Nanobody mutations against an archaeal katanin-like ATPase

A glutamate sits among the hydrophobic and polar side chains of a helical surface on the target, a Sulfolobaceae protein annotated as AAA family ATPase, p60 katanin. The binder is a nanobody. Every structure and binding effect described here comes from computation, not measurement.

Target sequence: MSAQVMLEDMARKYAILAVKADKEGKVDDAITYYKKAIEVLSQIIVLYPESVARTAYEQMINEYKKRISYLEKVLPASSDGSG

Starting nanobody: QVQLVESGGGLVQAGGSLRLSCAASGRGVSFLSYGWFRQAPGKERDIVAAIFVLVGNAYYADSVKGRFTISRDNAKNTVYLQMNSLKPEDTAVYYCNAVYESERTGKIKGSWGQGTQVTVSS

A model of the two together, with the target as the first chain:
């Protein structure tokens, strides 16, 4: 199994966990899992800049960042240090 | 600018150990992950191990699991690769990689070290 496939599987797993936590209203968990997915996706786009999937990964990163930003607004005051 | 400085490579007998270090520096960036990669003559550069700032878990290639350990020292911005039970097939140039986000632009970027040679004699 190639390193790219293993990293993609890891990113998918964290994205699934993020969506699940998000649907369940577990805001802290959702934010954490979205950030973890972004970290792995970021490694993939740096390692495989010629990949035909690069644009899709960049789009996923942007969508997760937007969702994190929204979720941080609904989190209690302890989330003021987002950034 | 992010700069990576690797050290710790060398010649070692099979069964031996080495510890690689990679010191990362840069202003205006948020680090996301670090990795160790290796490239043997005539082969592509392959991932050996990665560690993620938030995930905390490490990833290891199957060929090194149980023998290599990646770790990070936040205070020194340094990532390490402890390599135990070395085999001749571990012979390669080892490269440190860091992935980071520019605080100014939000763009994801990566930097590579110059590489350090690891040679394992049979």
């Amino acid at each position: 199994m190639s390193a790219q496939v293993m990293l993609e599987d890891m990113a998918r797993k964290y994205a699934i966990l993020a969506v699940k936590a998000d649907k369940e209203g577990k805001v802290d968990d959702a934010i954490t899992y979205y950030k973890k997915a972004i970290e792995v996706l970021s490694q993939i786009i740096v390692l495989y800049p010629e990949s035909v999937a690069r644009t899709a990964y960049e789009q996923m990163i942007n969508e997760y960042k937007k969702r994190i930003s929204y979720l941080e607004k609904v989190l209690p005051a302890s989330s003021d240090g987002s950034g | 600018q992010v700069q990576l400085v690797e050290s710790g490579g060398g010649l070692v007998q099979a069964g031996g150990s080495l510890r690689l270090s990679c010191a990362a520096s840069g202003r205006g960036v948020s680090f996301l992950s670090y990795g160790w990669f290796r490239q043997a003559p005539g082969k592509e550069r392959d991932i050996v191990a990665a560690i993620f700032v938030l995930v905390g878990n490490a990833y290891y290639a199957d060929s090194v699991k149980g023998r290599f350990t990646i770790s990070r020292d936040n205070a020194k911005n340094t990532v390490y690769l402890q390599m135990n039970s070395l085999k001749p097939e571990d012979t390669a140039v080892y490269y440190c990689n860091a992935v980071y986000e520019s605080e100014r632009t939000g763009k994801i970027k990566g930097s590579w070290g110059q590489g350090t040679q690891v040679t394992v004699s049979s």

Numbering runs sequentially along each chain and follows no antibody scheme. Mutated residues always belong to the nanobody, and the residues they touch belong to the target. Each mutant is built on and compared with the current lead, initially the starting design.

1. Q: G106's backbone hydrogen-bonds to target K65, I108 packs on S42 and I45, and G110 grazes V46. What do the CDR3 mutations G106→P, I108→L and G110→R do?

A: They are predicted to impair binding severely and are dropped. No reliable pose emerges. Replacing both glycines may restrict the loop's shape.

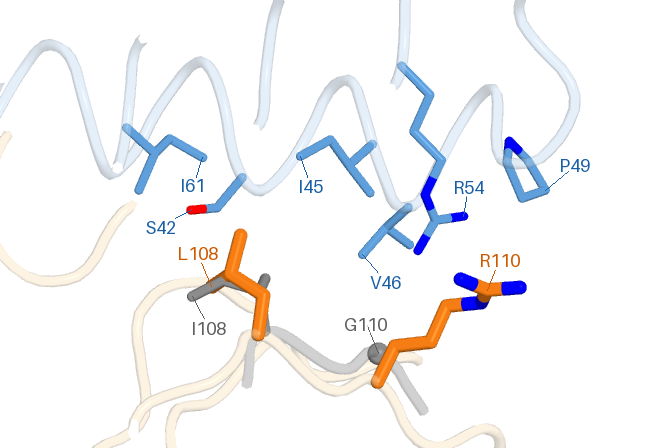
I108→L and G110→R near target S42, I45 and V46, with old side chains gray, new ones orange and target residues blue. In every panel, a dashed line is a polar contact in that particular model; the discussion ignores those that don't recur across predictions.

2. Q: CDR2's L54 rests against target K35 and E39, hydrogen-bonding to the latter through its backbone. How does L54→V fare with I108→V (beside S42 and I45) and G110→Y (near V46)?

A: This is a far poorer predicted binder, so the current lead stays. Its placement is uncertain, leaving no contacts to explain the loss.

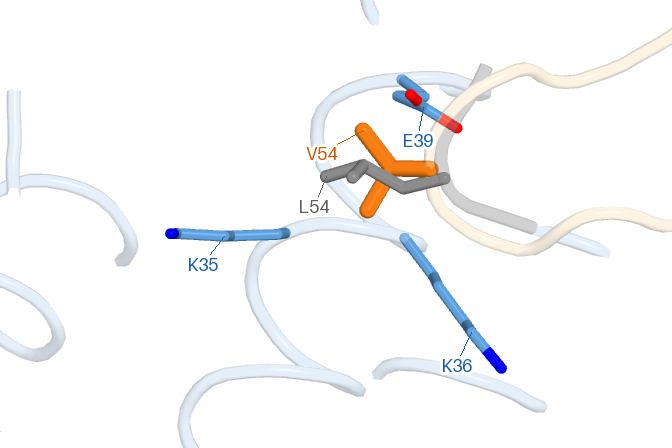
L54→V by target K35, K36 and E39, overlaid on the earlier design's pose.

3. Q: In CDR1, S33 hydrogen-bonds to target Q43 and Y34 brushes it. L54 meets K35 and E39, while CDR3's V99 covers S42, Q43 and V46. What follows from S33→A, Y34→L, L54→Y and V99→L?

A: Predicted affinity decreases sharply, and the set is discarded. No dependable complex is modelled, though larger side chains at 54 and 99 might crowd the helix.

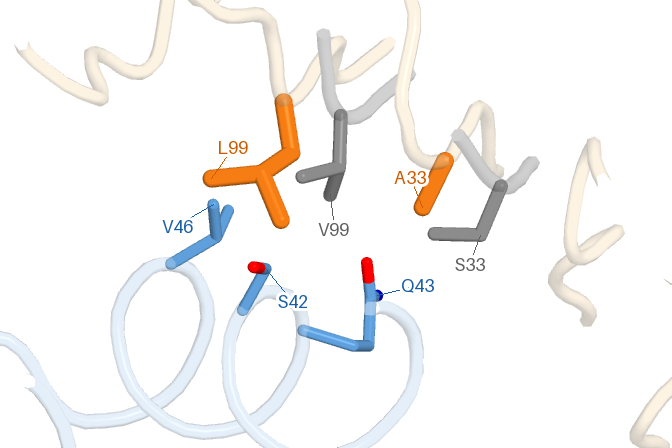
V99→L and S33→A beside target S42, Q43 and V46.

4. Q: CDR1's L32 lies against target E39, and I108 against S42 and I45. What is the effect of L32→F with I108→T?

A: The predicted effect is negative, and neither is kept. The pose is uncertain, but threonine plausibly offers less nonpolar surface to I45.

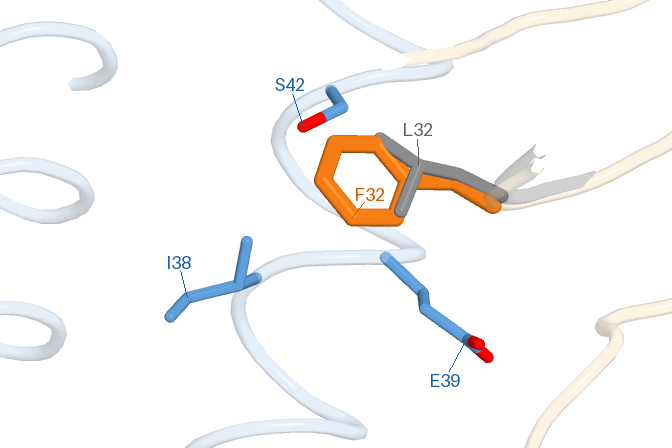
L32→F near target I38, E39 and S42.

5. Q: S33 bonds to target Q43, L54 contacts K35 and E39, and I108 contacts S42 and I45. How do S33→N, L54→I and I108→L compare?

A: They are predicted to diminish binding greatly and are set aside. No convincing pose shows why such conservative changes cost so much.

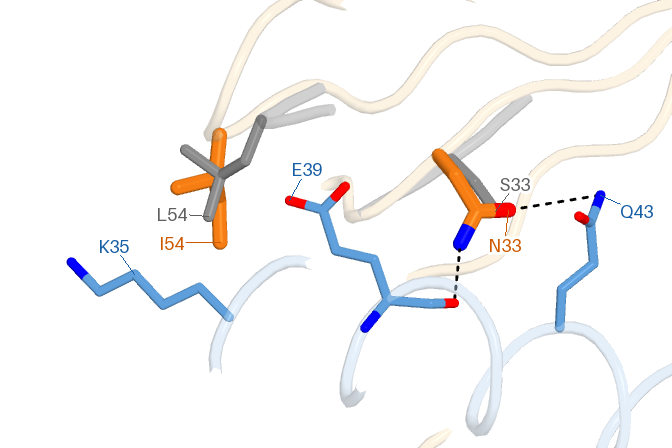
L54→I and S33→N with target K35, E39 and Q43.

6. Q: In CDR2, F52 covers target M10, E39, V40 and Q43, V55 packs on Y14 and K36 with a backbone bond to E39, and Y59 touches M6. What about F52→L, V55→T and Y59→Q, plus V99→M over S42, Q43 and V46?

A: The mutant is a much poorer predicted binder and is abandoned. It has no trustworthy pose, and lost nonpolar packing is one possible cause.

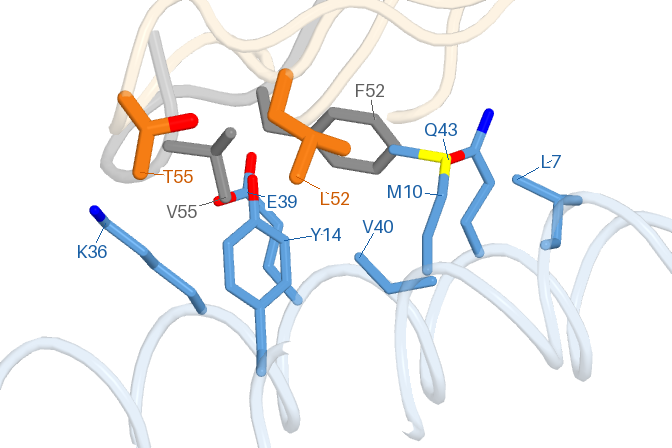
F52→L and V55→T facing target M10, Y14, K36, E39, V40 and Q43.

7. Q: L32 packs on target E39, while G110 scarcely reaches V46. What happens with L32→N and G110→V?

A: Predicted affinity decreases steeply, leaving the current lead in place. The binding geometry is unresolved, though branched valine may fit poorly where glycine was.

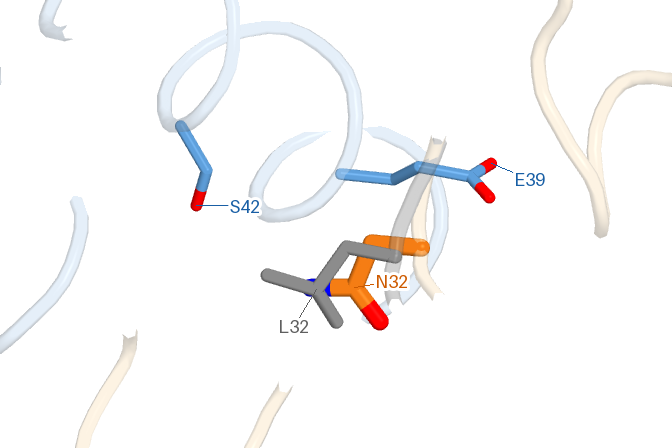
L32→N beside target E39 and S42.

8. Q: L54 meets target K35 and E39, G106 bonds to K65, and G110 lies near V46. What comes of L54→N, G106→D and G110→M?

A: The predicted effect is strongly negative, and all are dropped. Aspartate could in principle pair with K65, but no credible pose supports that.

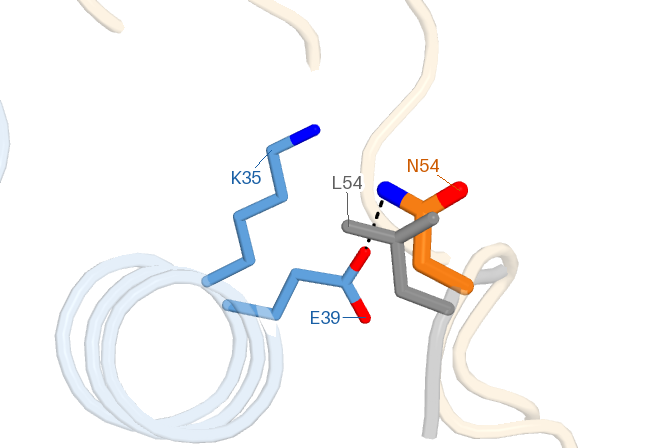
L54→N next to target K35 and E39.

9. Q: S33 bonds to target Q43. L54 packs on K35 and E39, V55 on Y14 and K36, and both backbones bond to E39. What do S33→A, L54→S and V55→G do?

A: They are predicted to boost binding greatly, and this mutant becomes the current lead. S54 keeps the backbone bond and adds a side-chain hydrogen bond to E39. A33 only skims E39 and Q43, G55 skims Y14 and K36, and nanobody I108 loses its packing on I45. A small hydroxyl side chain probably suits the carboxylate better than leucine, and glycine may relax the turn, although no mutation is tested alone.

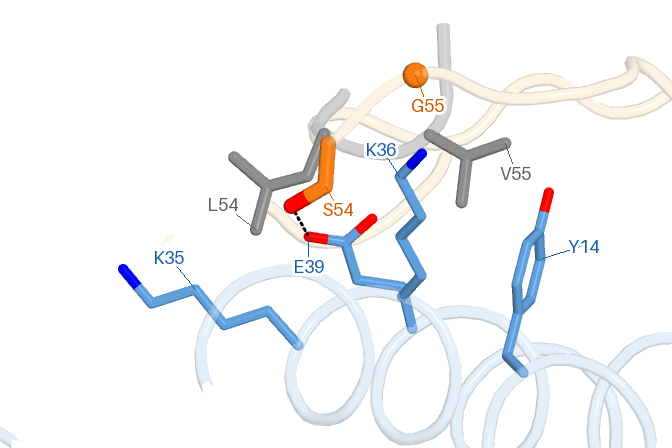
L54→S and V55→G with target Y14, K35, K36 and E39.

10. Q: L32 touches target E39, F52 packs on M10, E39 and V40, and G110 grazes V46. How do L32→F, F52→L and G110→Y fare?

A: They are predicted to impair binding heavily and are not retained. No firm pose identifies a cause, though each also appeared in an earlier losing combination.

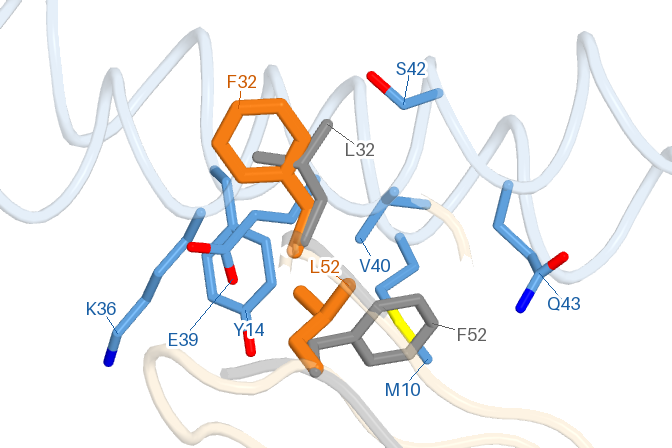
F52→L and L32→F near target M10, E39 and V40, overlaid on the earlier design's pose.

11. Q: CDR2's G55 and G56 both lightly touch target Y14 and K36. What follows from G55→S and G56→L?

A: Predicted affinity decreases greatly, so both glycines stay. S55 merely brushes Y14, K36 and E39, and L56 finds no steady partner, although nanobody I108 regains I45. The turn may need backbone angles that glycine adopts most easily.

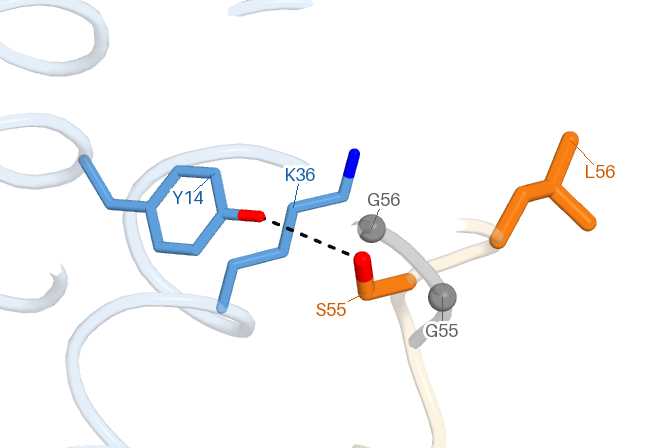
G55→S and G56→L near target Y14 and K36.

12. Q: Y59 now packs on target M6 and L7, and CDR3's K109 just reaches V46. What is the effect of Y59→L with K109→L?

A: The result is a better predicted binder and takes over as the current lead. L59 reaches M10 as well as M6 and L7, while L109 still only grazes V46. Leucine likely fits this methionine-rich patch well, though position 109 may also contribute.

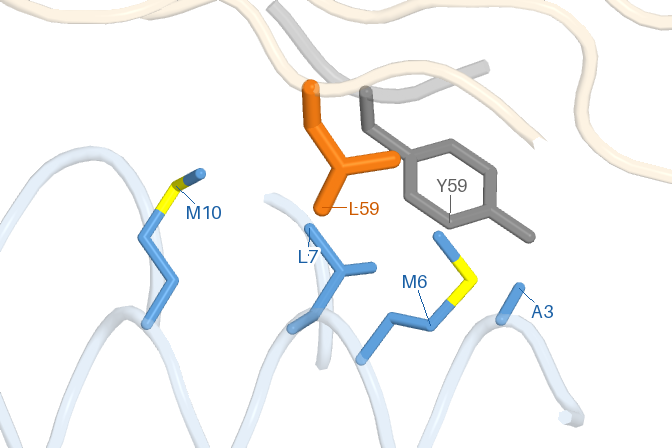
Y59→L against target A3, M6, L7 and M10.

13. Q: Y34 brushes target Q43, F52 packs on M10, E39 and V40, N57 grazes M10 and Y14, and A58 has no steady contact. What do Y34→F, F52→I, N57→D and A58→K do?

A: They are predicted to improve binding and carry forward as the current lead. F34's backbone hydrogen-bonds to Q43, I52 packs on Y14, K36, E39 and V40, and K58 skims M10. D57 lies against Y14 and K36, hydrogen-bonding to the tyrosine and forming a salt bridge with the lysine. That charge pairing is a plausible contributor, but the mutations share the credit.

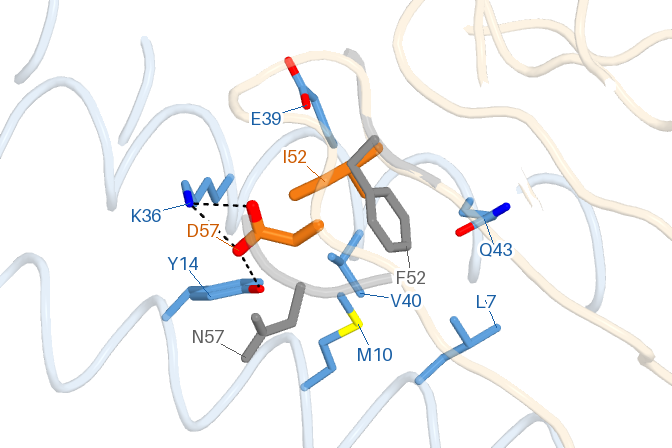
F52→I and N57→D with target M10, Y14, K36, E39 and V40.

14. Q: V53's backbone bonds to target E39, G55 grazes K36, E101 forms a salt bridge with K65, and G106 brushes that lysine. How do V53→T, G55→F, E101→D and G106→A compare?

A: The predicted effect is negative, and the current lead stands. F55 packs on target T32 and K36 and D101 keeps the salt bridge, but T53 loses the E39 bond and A106 has no steady contact. The added packing may not repay a disturbed CDR2 turn.

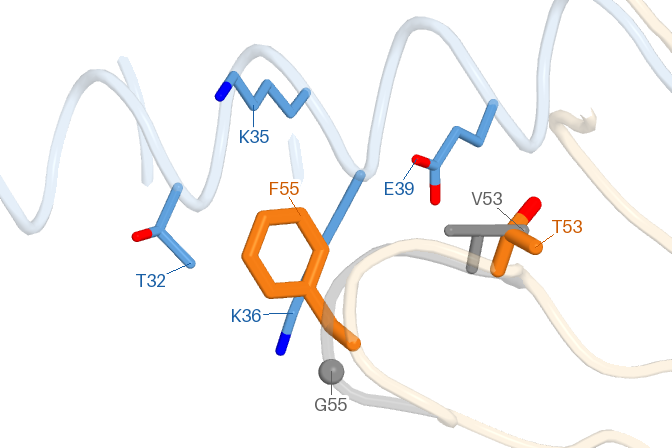
G55→F and V53→T beside target T32, K35, K36 and E39.

15. Q: A50 skims target Q43, S54 hydrogen-bonds to E39, G55 grazes K36, and V99 covers S42, Q43 and V46. What happens with A50→T, S54→P, G55→M and V99→I?

A: They are predicted to diminish binding sharply and are discarded. T50 bonds to Q43, M55 packs on K36 and I99 keeps valine's contacts. However, P54 loses the E39 bonds, nanobody F34 its Q43 bond, and I52 its packing on Y14. Proline has neither a backbone NH nor a hydroxyl to offer E39, which probably matters.

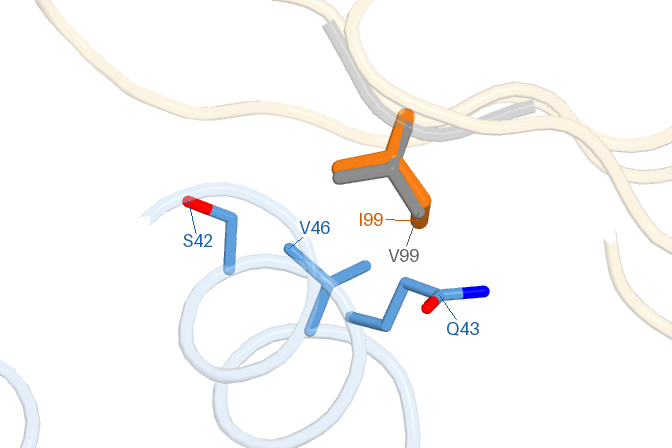
V99→I against target S42, Q43 and V46.

16. Q: L32 and V53 contact target E39, L59 covers M6, L7 and M10, and I108 packs on S42, I45 and I61. What comes of L32→I, V53→T, L59→D and I108→Y?

A: This is a far poorer predicted binder and is not kept. I32 still packs on E39, T53 bonds to it through backbone and side chain, and nanobody I47 gains M6. Y108 bonds to K65 but loses I45, and D59 loses L7. Placing a charge against the hydrophobic patch likely outweighs the added bonds.

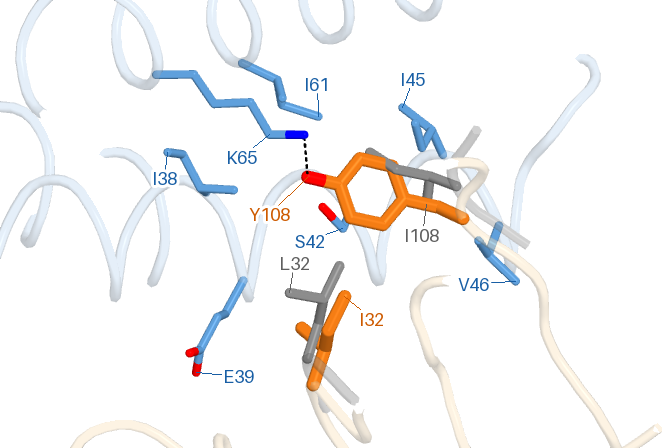
I108→Y and L32→I with target E39, S42, I45, I61 and K65.

The best design overall is mutant 13, a far better predicted binder than the start, with a confidently modelled interface. It carries S33→A, Y34→F, F52→I, L54→S, V55→G, N57→D, A58→K, Y59→L and K109→L.

Final nanobody: QVQLVESGGGLVQAGGSLRLSCAASGRGVSFLAFGWFRQAPGKERDIVAAIIVSGGDKLYADSVKGRFTISRDNAKNTVYLQMNSLKPEDTAVYYCNAVYESERTGKILGSWGQGTQVTVSS

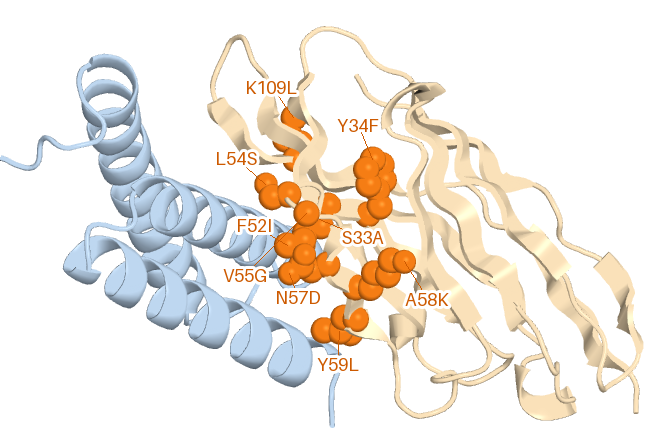
The whole final complex, with the target pale blue, the nanobody pale orange and side chains that differ from the start as orange spheres.

The predictions favor a binder that surrounds target E39 with hydrogen bonds, from the backbone at nanobody positions 53 and 54 and a serine at 54, followed by glycines at 55 and 56. They favor acidic side chains at 57 and 101 for target K36 and K65, and a backbone bond from 34 to Q43.

Elsewhere, aliphatic side chains are preferred: I52 against target Y14 and V40, L59 against M6, L7 and M10, V99 against V46, and I108 against I45 and I61. Framework F37 and W112 cover target L47. Although these lessons come from combined mutations, the predictions argue against proline at 54, a charged or polar residue at 59, and replacing the glycines at 55, 56, 106 or 110.